A binder for this putative phosphoribosyltransferase from Cyanophyceae faces a mixed chemical problem. The site combines a β-strand edge, whose backbone needs hydrogen-bonding partners, with nonpolar surfaces bordered by charged residues. All structures and binding outcomes described here are computed, and none comes from an experiment.

Target sequence: MTKTRFRNRSEAGKLLASQLTQYANRPDVLVLGIPRGGVPVAAEVAAALNAPLDVCLVRKLGVPGHSELAMGAVAAGGFEVLNEELIDWMRISGHTIAEVADLELQELQHHDRIYRGENRR

Starting binder, a 92-residue minibinder: EYKRIIIFVWDDDDSGHSVVGFAVMEAPSDYIEAAAARFAFHIMQRRDELAARLGDREEREEDEEDGEWQFYYFENEDVFFRVFYRHFRRRQ

Co-folded model of the target and the binder:
């Protein structure tokens, strides 16, 4: 079998869509692309499935001083998930968590306005 | 309220290689953002693990297919999840 690579995200999206044909033409399906690279891929998937497409903005909550570590993530609308085990192990204060989360949420809301100009609920 | 089937699609290009994947989950329509945060955090936690497993697998795969297509099934409590991993060897 000859080796191949994806040449672009459109090609990848078409291949992903071929794995999702059971979801085609269903009224309860929503496709969410995660920017930046995920949006073109998601567009191909949504088109193939005849499903609505939207953008999902998320940001990592990094540990101060240890940017490679994530203590959580935040999504549009202010929803967040925390890695409680890491937070406890590193003794990260609630104040620090709130400070990082507020900063990342502000960045997320800025990018959300750039990508679509609407708030998510 | 009714439940939606949410198909998250992402392409992670932080290492000079793109990892393209999707996850399918069922969620109430008013929890979509919470589901997105859970999904994104799960992927961020698993990024290094996925890269290591795919790297090991690439070195030991006999088919030598350049596609490097691999599927993982992850099942979290409320998430059925399939990762479709592909290295794009050059940034464009």
């Amino acid at each position: 079998m000859t080796k191949t690579r994806f040449r672009n995200r459109s090609e990848a999206g078409k291949l992903l869509a071929s794995q999702l044909t059971q979801y085609a033409n269903r009224p309860d399906v929503l496709v969410l692309g995660i920017p930046r690279g995920g949006v073109p891929v998601a567009a191909e998937v949504a088109a193939a499935l005849n499903a609505p497409l939207d953008v999902c903005l998320v940001r990592k909550l990094g540990v101060p001083g240890h940017s490679e570590l994530a203590m959580g993530a935040v999504a549009a609308g202010g929803f967040e998930v925390l890695n409680e085990e890491l937070i406890d192990w590193m003794r990260i204060s609630g104040h620090t968590i709130a400070e990082v989360a507020d900063l990342e949420l502000q960045e997320l809301q800025h990018h959300d306005r750039i990508y679509r100009g609407e708030n998510r609920r | 309220e009714y439940k939606r089937i949410i198909i998250f699609v992402w392409d992670d290009d932080d290492s000079g290689h793109s990892v393209v994947g999707f996850a399918v989950m069922e969620a109430p329509s008013d929890y979509i953002e919470a589901a997105a945060a859970r999904f994104a955090f799960h992927i961020m936690q698993r990024r290094d693990e996925l890269a290591a497993r795919l790297g090991d697998r690439e070195e030991r795969e006999e088919d030598e297919e350049d596609g490097e297509w691999q599927f993982y099934y992850f099942e979290n409590e409320d998430v059925f999840f399939r990762v479709f991993y592909r290295h794009f060897r050059r940034r464009q």

Initially, Ile5, Ile7 and Val9 in the binder's first strand pair with the target backbone between Asp28 and Ile34, while the binder's first helix covers a patch that includes target Val58, Phe79 and Val81. Each mutation is made on the running best binder, which at first is this starting design.

## Mutant 1: R86L

The R86L mutant shows unchanged predicted binding. In the binder's fourth strand, Arg86 only grazes target Arg5, whereas leucine packs against target Phe6 and Leu15. Nonpolar contact suits these neighbours but brings no clear gain, and the mutation is not kept.

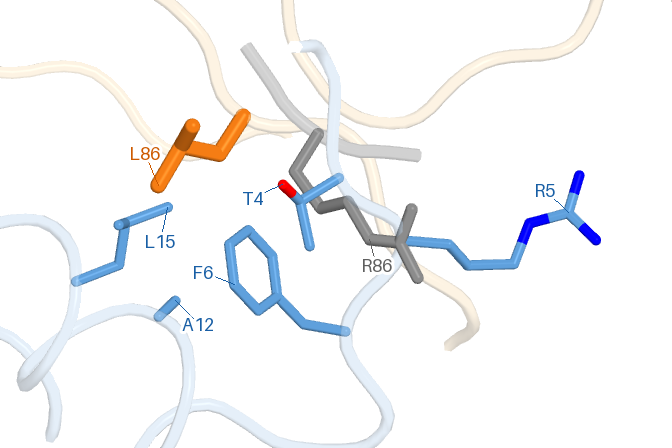
R86L near target Arg5, Phe6 and Leu15, with the old side chain in gray, the new one in orange and target residues in blue. Here and below, any dashes link polar atoms that lie close in one sampled model; only those that persist from model to model count as bonds in the text.

## Mutant 2: D78G

According to the prediction, D78G binds better than the running best, and it is carried forward. Neither residue at this loop position makes steady contact with the target. The pose shifts, however: binder Trp69 reaches target Leu16 and binder Arg82 hydrogen-bonds to target Tyr23, while the salt bridge from binder Asp11 to target Arg9 is lost. Glycine's backbone freedom may let the binder settle differently.

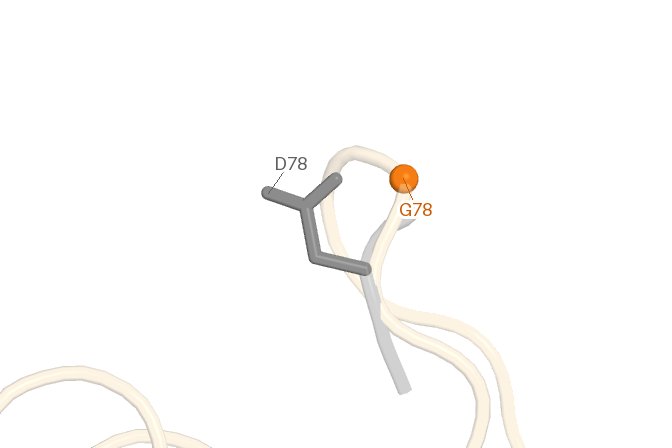
D78G, with the old binder laid onto the new pose and no target residue close enough to draw.

## Mutant 3: F88H

With F88H, predicted binding falls relative to the running best. Neither ring at this fourth-strand position holds a contact with the target. The binder moves, gaining some packing through Ile6, Val9 and Trp69 but losing the Trp69 and Arg82 contacts that came with D78G. The more polar histidine presumably acts indirectly, and Phe88 stays.

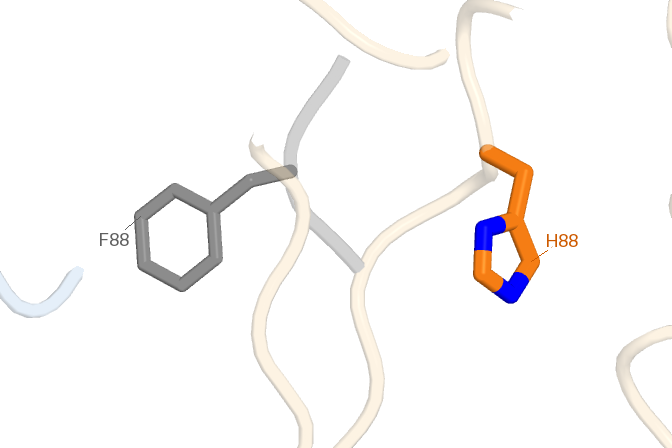
F88H, with the old binder overlaid on the new pose and no target residue in range.

## Mutant 4: S18F

The S18F mutant shows no change in modelled binding. In the binder's second strand, phenylalanine finds no steady target partner, just as serine finds none. Binder Asp11 and Asp13 gain salt bridges to target Arg9 without net benefit, and the running best stands.

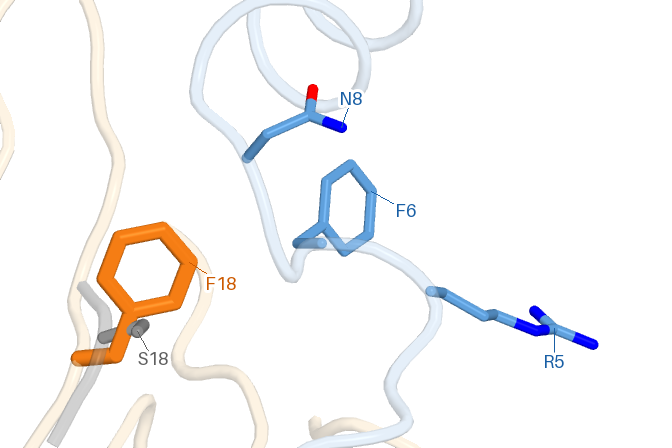
S18F beside target Arg5, Phe6 and Asn8.

## Mutant 5: F41Q

The prediction has F41Q binding no differently from the running best. From the binder's first helix, Phe41 packs on target Ala70, Met71, Gly72, Ala73, Val81 and Asn83, of which the polar glutamine retains only Gly72. Gains elsewhere, including a salt bridge from binder Asp11 to target Arg9, may offset the loss. The ring appears dispensable, but glutamine is not adopted.

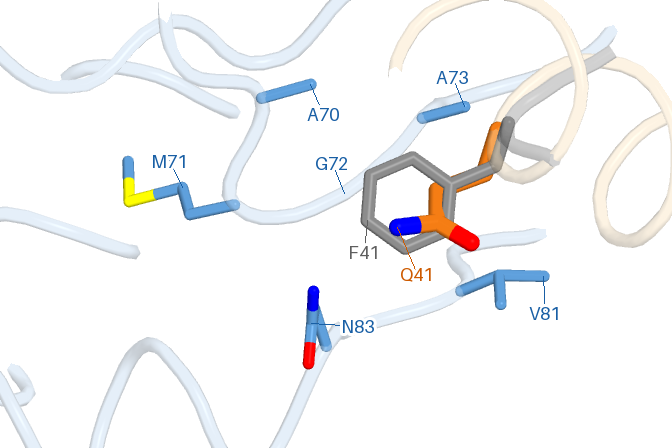
F41Q against target Ala70 to Ala73, Val81 and Asn83.

## Mutant 6: R4F

With R4F, predicted binding stays level. Arg4, in the binder's first strand, lightly touches target Asp28, Val29 and Leu30, while phenylalanine packs on Leu30. In the shifted pose, binder Lys3 packs on target Tyr23 but also approaches the like charge of target Arg26. These effects may cancel, and Arg4 is retained.

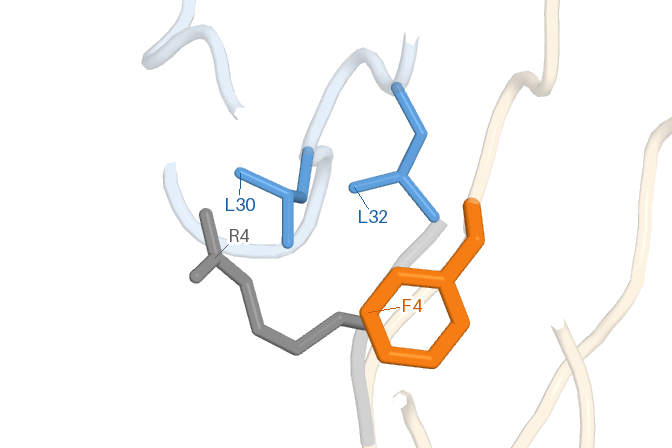
R4F near target Leu30 and Leu32, with the old binder laid onto the new pose.

## Mutant 7: R90E

The R90E mutant shows essentially the same computed binding. Arg90, in a binder loop, has no lasting target contact, and glutamate packs against target Arg7. Although the charges are complementary, no salt bridge appears, and the mutation is set aside.

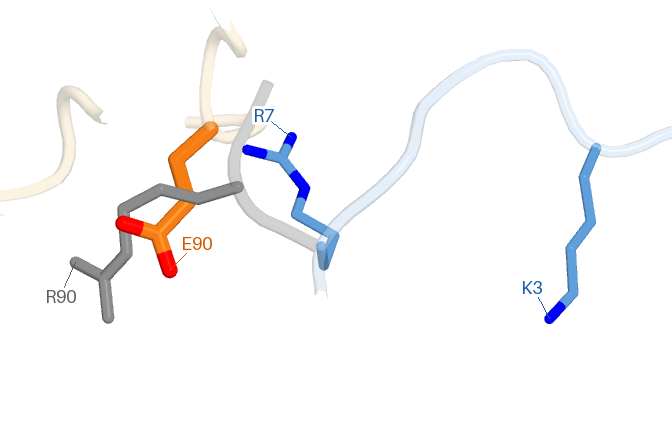
R90E near target Lys3 and Arg7.

## Mutant 8: I7F

According to the prediction, I7F binds worse than the running best. In the current pose, Ile7 of the binder's first strand only brushes target Leu32, whereas phenylalanine packs on both Leu32 and Ile34. The added contact does not pay, perhaps because a rigid ring fits poorly beside the paired strands.

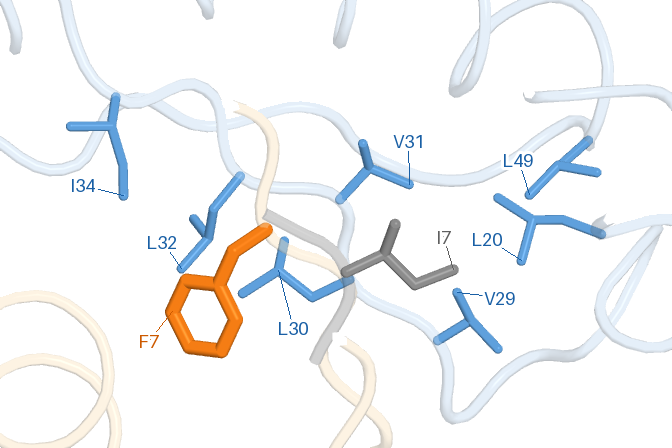
I7F among target residues including Leu30, Leu32 and Ile34.

## Mutant 9: I5T

With I5T, predicted binding declines. Ile5, also in the first strand, has only marginal contact with target Leu30. Threonine packs on target Tyr23 and Val29, hydrogen-bonds to Arg26 and Asp28, and pairs with the backbone of Asp28 and Leu30. Meanwhile, binder Phe41 loses target Met71 and binder Arg82 loses target Tyr23. The new polar contacts may not repay those losses and the cost of shedding water.

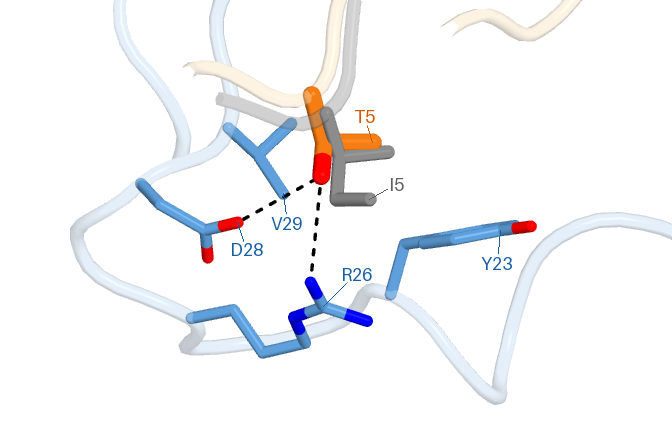
I5T beside target Tyr23, Arg26, Asp28 and Val29.

## Mutant 10: D12S

The D12S mutant shows poorer predicted binding. Neither side chain at this first-strand position steadily touches the target, but the pose changes. Despite gains along that strand, binder Phe41 leaves target Ala70 and Met71, and binder Trp69 leaves target Leu16. Aspartate may help position the binder, and it is retained.

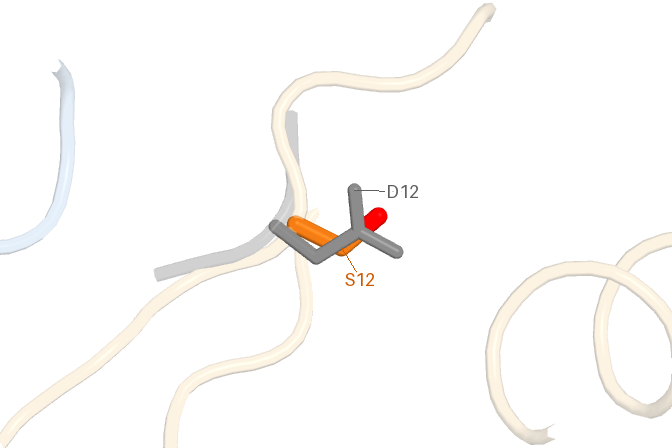
D12S, with no target residue close enough to draw.

## Mutant 11: R82V

The prediction places R82V below the running best. Arg82, in the binder's fourth strand, hydrogen-bonds to target Tyr23, which valine's side chain cannot do. Valine packs on target Leu16 instead, while binder Trp69 loses that same residue. The mutant thus seems to give up a polar contact merely to exchange nonpolar ones.

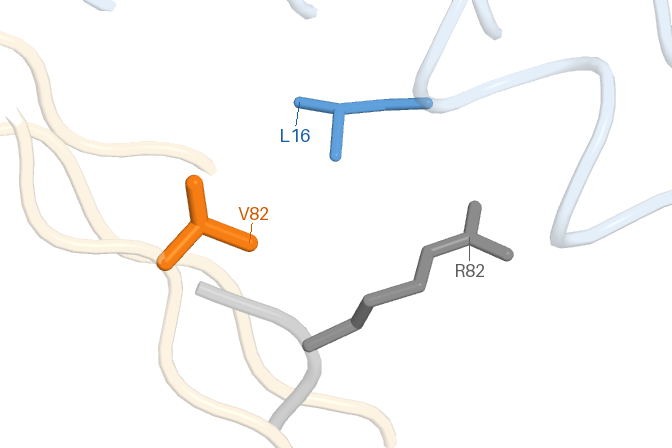
R82V near target Leu16, with the old binder overlaid on the new pose.

## Mutant 12: A36N

With A36N, modelled binding drops. Ala36 in the binder's first helix packs on target Cys56, whereas asparagine only skims Cys56 and Leu32. A larger, polar amide probably suits this nonpolar spot less well than a methyl group, even though binder Phe8 and Val20 gain packing elsewhere.

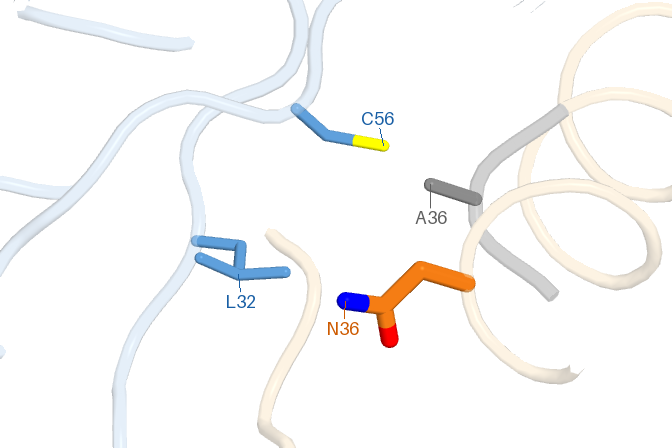
A36N beside target Leu32 and Cys56.

## Mutant 13: I7V

The I7V mutant shows unchanged predicted binding and is not adopted. Where isoleucine grazes target Leu32, valine packs on Leu32 and Ile34. Phenylalanine reaches the same partners yet fares worse, which suggests that a compact, β-branched shape matters more at this strand position than added contact.

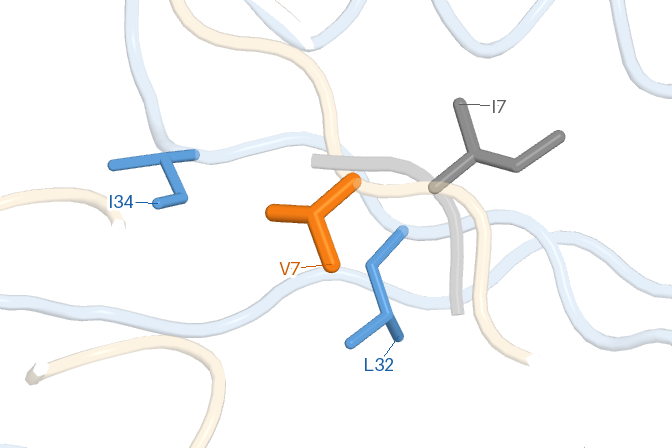
I7V near target Leu32 and Ile34, with the old binder laid onto the new pose.

## Mutant 14: I7W

According to the prediction, I7W binds less well than the running best. Tryptophan extends isoleucine's slight contact with target Leu32 into packing on Leu32, Ile34 and Cys56. Both aromatic substitutions therefore lose ground while valine is tolerated, consistent with limited room at binder position 7.

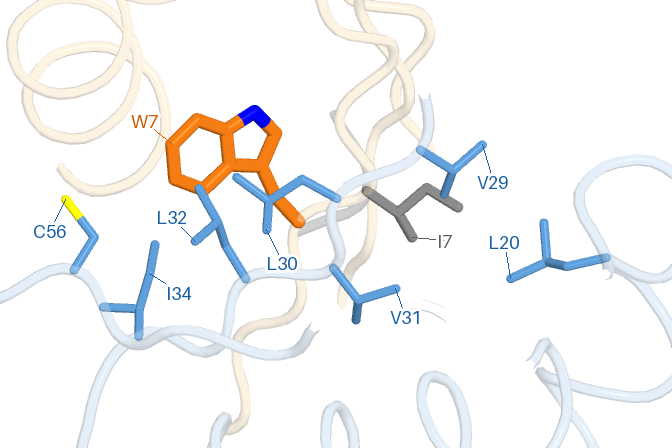
I7W among target residues including Leu32, Ile34 and Cys56.

## Mutant 15: D11S

With D11S, predicted binding weakens. Asp11, in the first strand, has no steady target contact in the running best, and serine makes none either. As the pose shifts, binder Val9 gains packing on target Ile34 and binder Arg82 loses its hydrogen bond to target Tyr23. As at position 12, the effect of removing aspartate appears indirect.

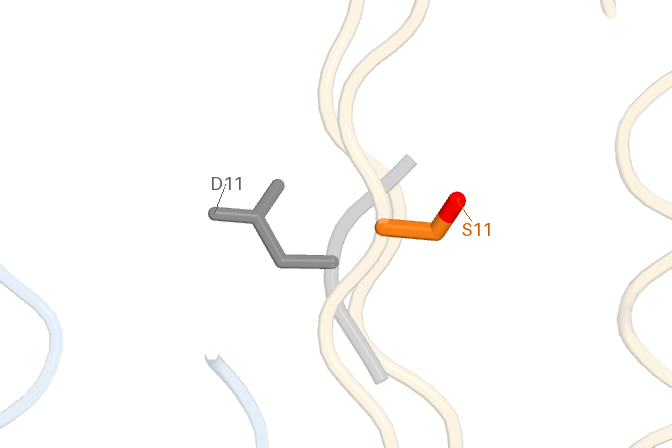
D11S, with the old binder overlaid on the new pose and no target residue in range.

## Mutant 16: D13P

The D13P mutant shows no change in computed binding. Neither residue engages the target, although binder Lys3 gains a backbone hydrogen bond with target Asp28. This first-strand position seems to tolerate both the loss of charge and proline's constrained backbone, but the running best is unaltered.

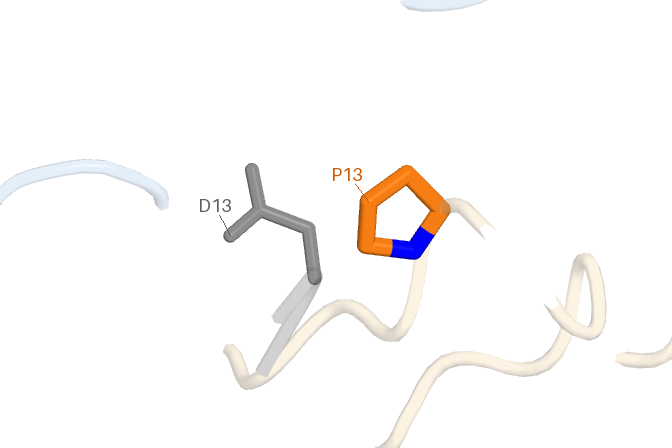
D13P, with the old binder laid onto the new pose and no target residue near enough to draw.

## Mutant 17: F41M

The prediction has F41M binding better than the running best, and it joins D78G. Methionine keeps the ring's contacts with target Ala70, Gly72, Val81 and Asn83 but gives up Met71 and Ala73. Binder Met44 now packs on target Ala70, binder Asp48 on target Leu69, and binder Val9 on target Ile34. Being flexible, unlike phenylalanine, and nonpolar, unlike glutamine, methionine may cover the patch while letting the helix seat more closely.

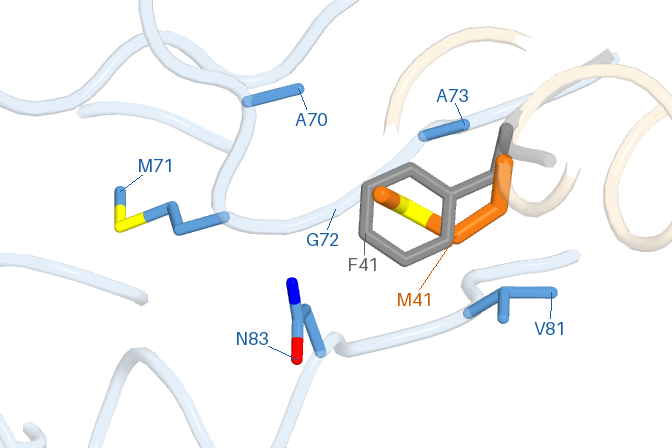
F41M against target Ala70 to Ala73, Val81 and Asn83.

## Mutant 18: S18L

With S18L, predicted binding falls sharply. Serine at this second-strand position has no steady target contact, and leucine merely brushes target Arg5. The pose shifts: binder Arg4 loses its backbone pairing with target Asp28, and binder Ile5 replaces it against target Tyr23. Because the larger phenylalanine is tolerated here in the earlier background, size alone is an unlikely cause, and the local contacts do not explain the loss.

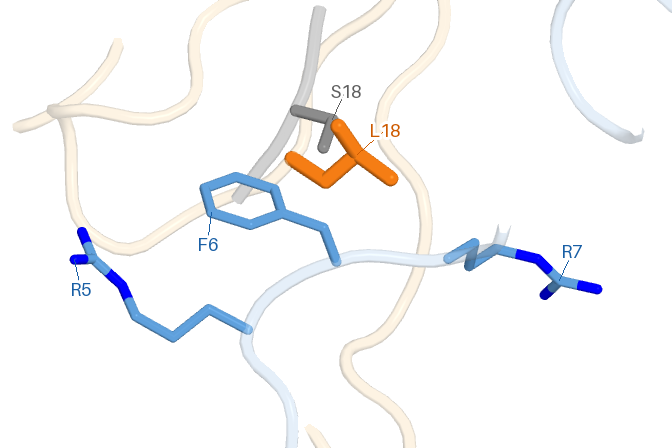
S18L near target Arg5, Phe6 and Arg7, with the old binder overlaid on the new pose.

## Mutant 19: V9I

The V9I mutant shows far poorer predicted binding. Val9, in the first strand, packs on target Ile34. In a shifted pose, isoleucine instead packs on target Leu16, Val41, Ala42 and Val45 and pairs with the backbone of Leu32 and Ile34. Binder Ile5 also takes over from Arg4 in pairing with target Asp28. The strand appears to slip by one residue toward its starting alignment, which may outweigh the extra packing.

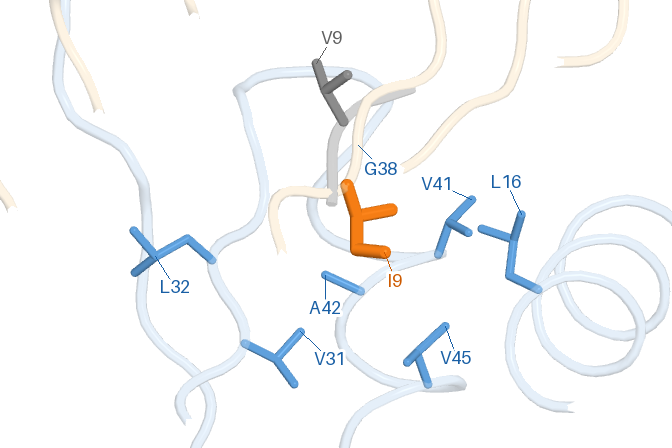
V9I among target Leu16, Leu32, Val41, Ala42 and Val45, with the old binder laid onto the new pose.

## The resulting design

The best design overall carries D78G and F41M. It is predicted to bind far better than the starting design, and its interface is modelled with confidence.

Final sequence: EYKRIIIFVWDDDDSGHSVVGFAVMEAPSDYIEAAAARFAMHIMQRRDELAARLGDREEREEDEEDGEWQFYYFENEGVFFRVFYRHFRRRQ

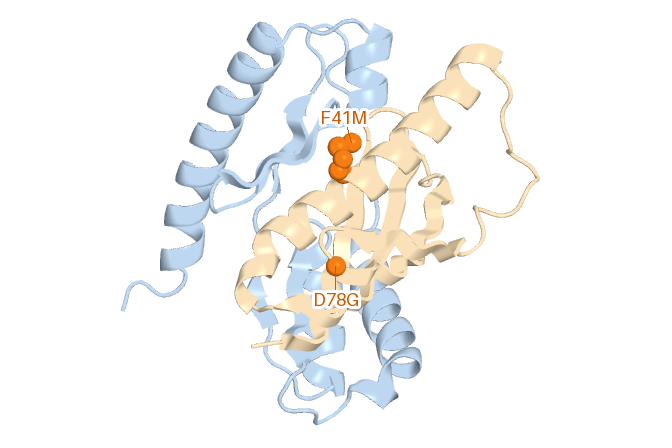
The final complex, with the target in pale blue, the binder in pale orange and the side chains that differ from the start as orange spheres.

## What the target asks of a binder

The predictions favor a strand paired with the target backbone from Asp28 to Ile34 through binder Arg4, Ile6 and Phe8, one residue out of step with the start. This alignment sets binder Phe8 against target Leu16, Val31, Val41, Ala42 and Val45, and binder Trp10 against target Arg9, Ala12, Gly37 and Val41. Compact, nonpolar residues at binder positions 5, 7 and 9 cover target Leu32 and Ile34, while binder Phe22 and Trp69 add cover over target Leu16.

Along the helix, the predictions favor a small side chain at binder position 36, facing target Cys56, and a flexible, nonpolar one at 41, facing target Ala70, Gly72 and Val81. They also favor glycine at binder loop position 78 and retention of Asp11, Asp12, Arg82 and Phe88, although of these only Asp12 touches the target in the final model, through a salt bridge to Arg9.

The substitutions to avoid, on the same computed evidence, are aromatic rings at binder position 7, threonine at 5, asparagine at 36 and, above all, isoleucine at 9 and leucine at 18. Extra contact at a single position is a poor guide to predicted binding here, particularly when it comes with a change in how the strands align.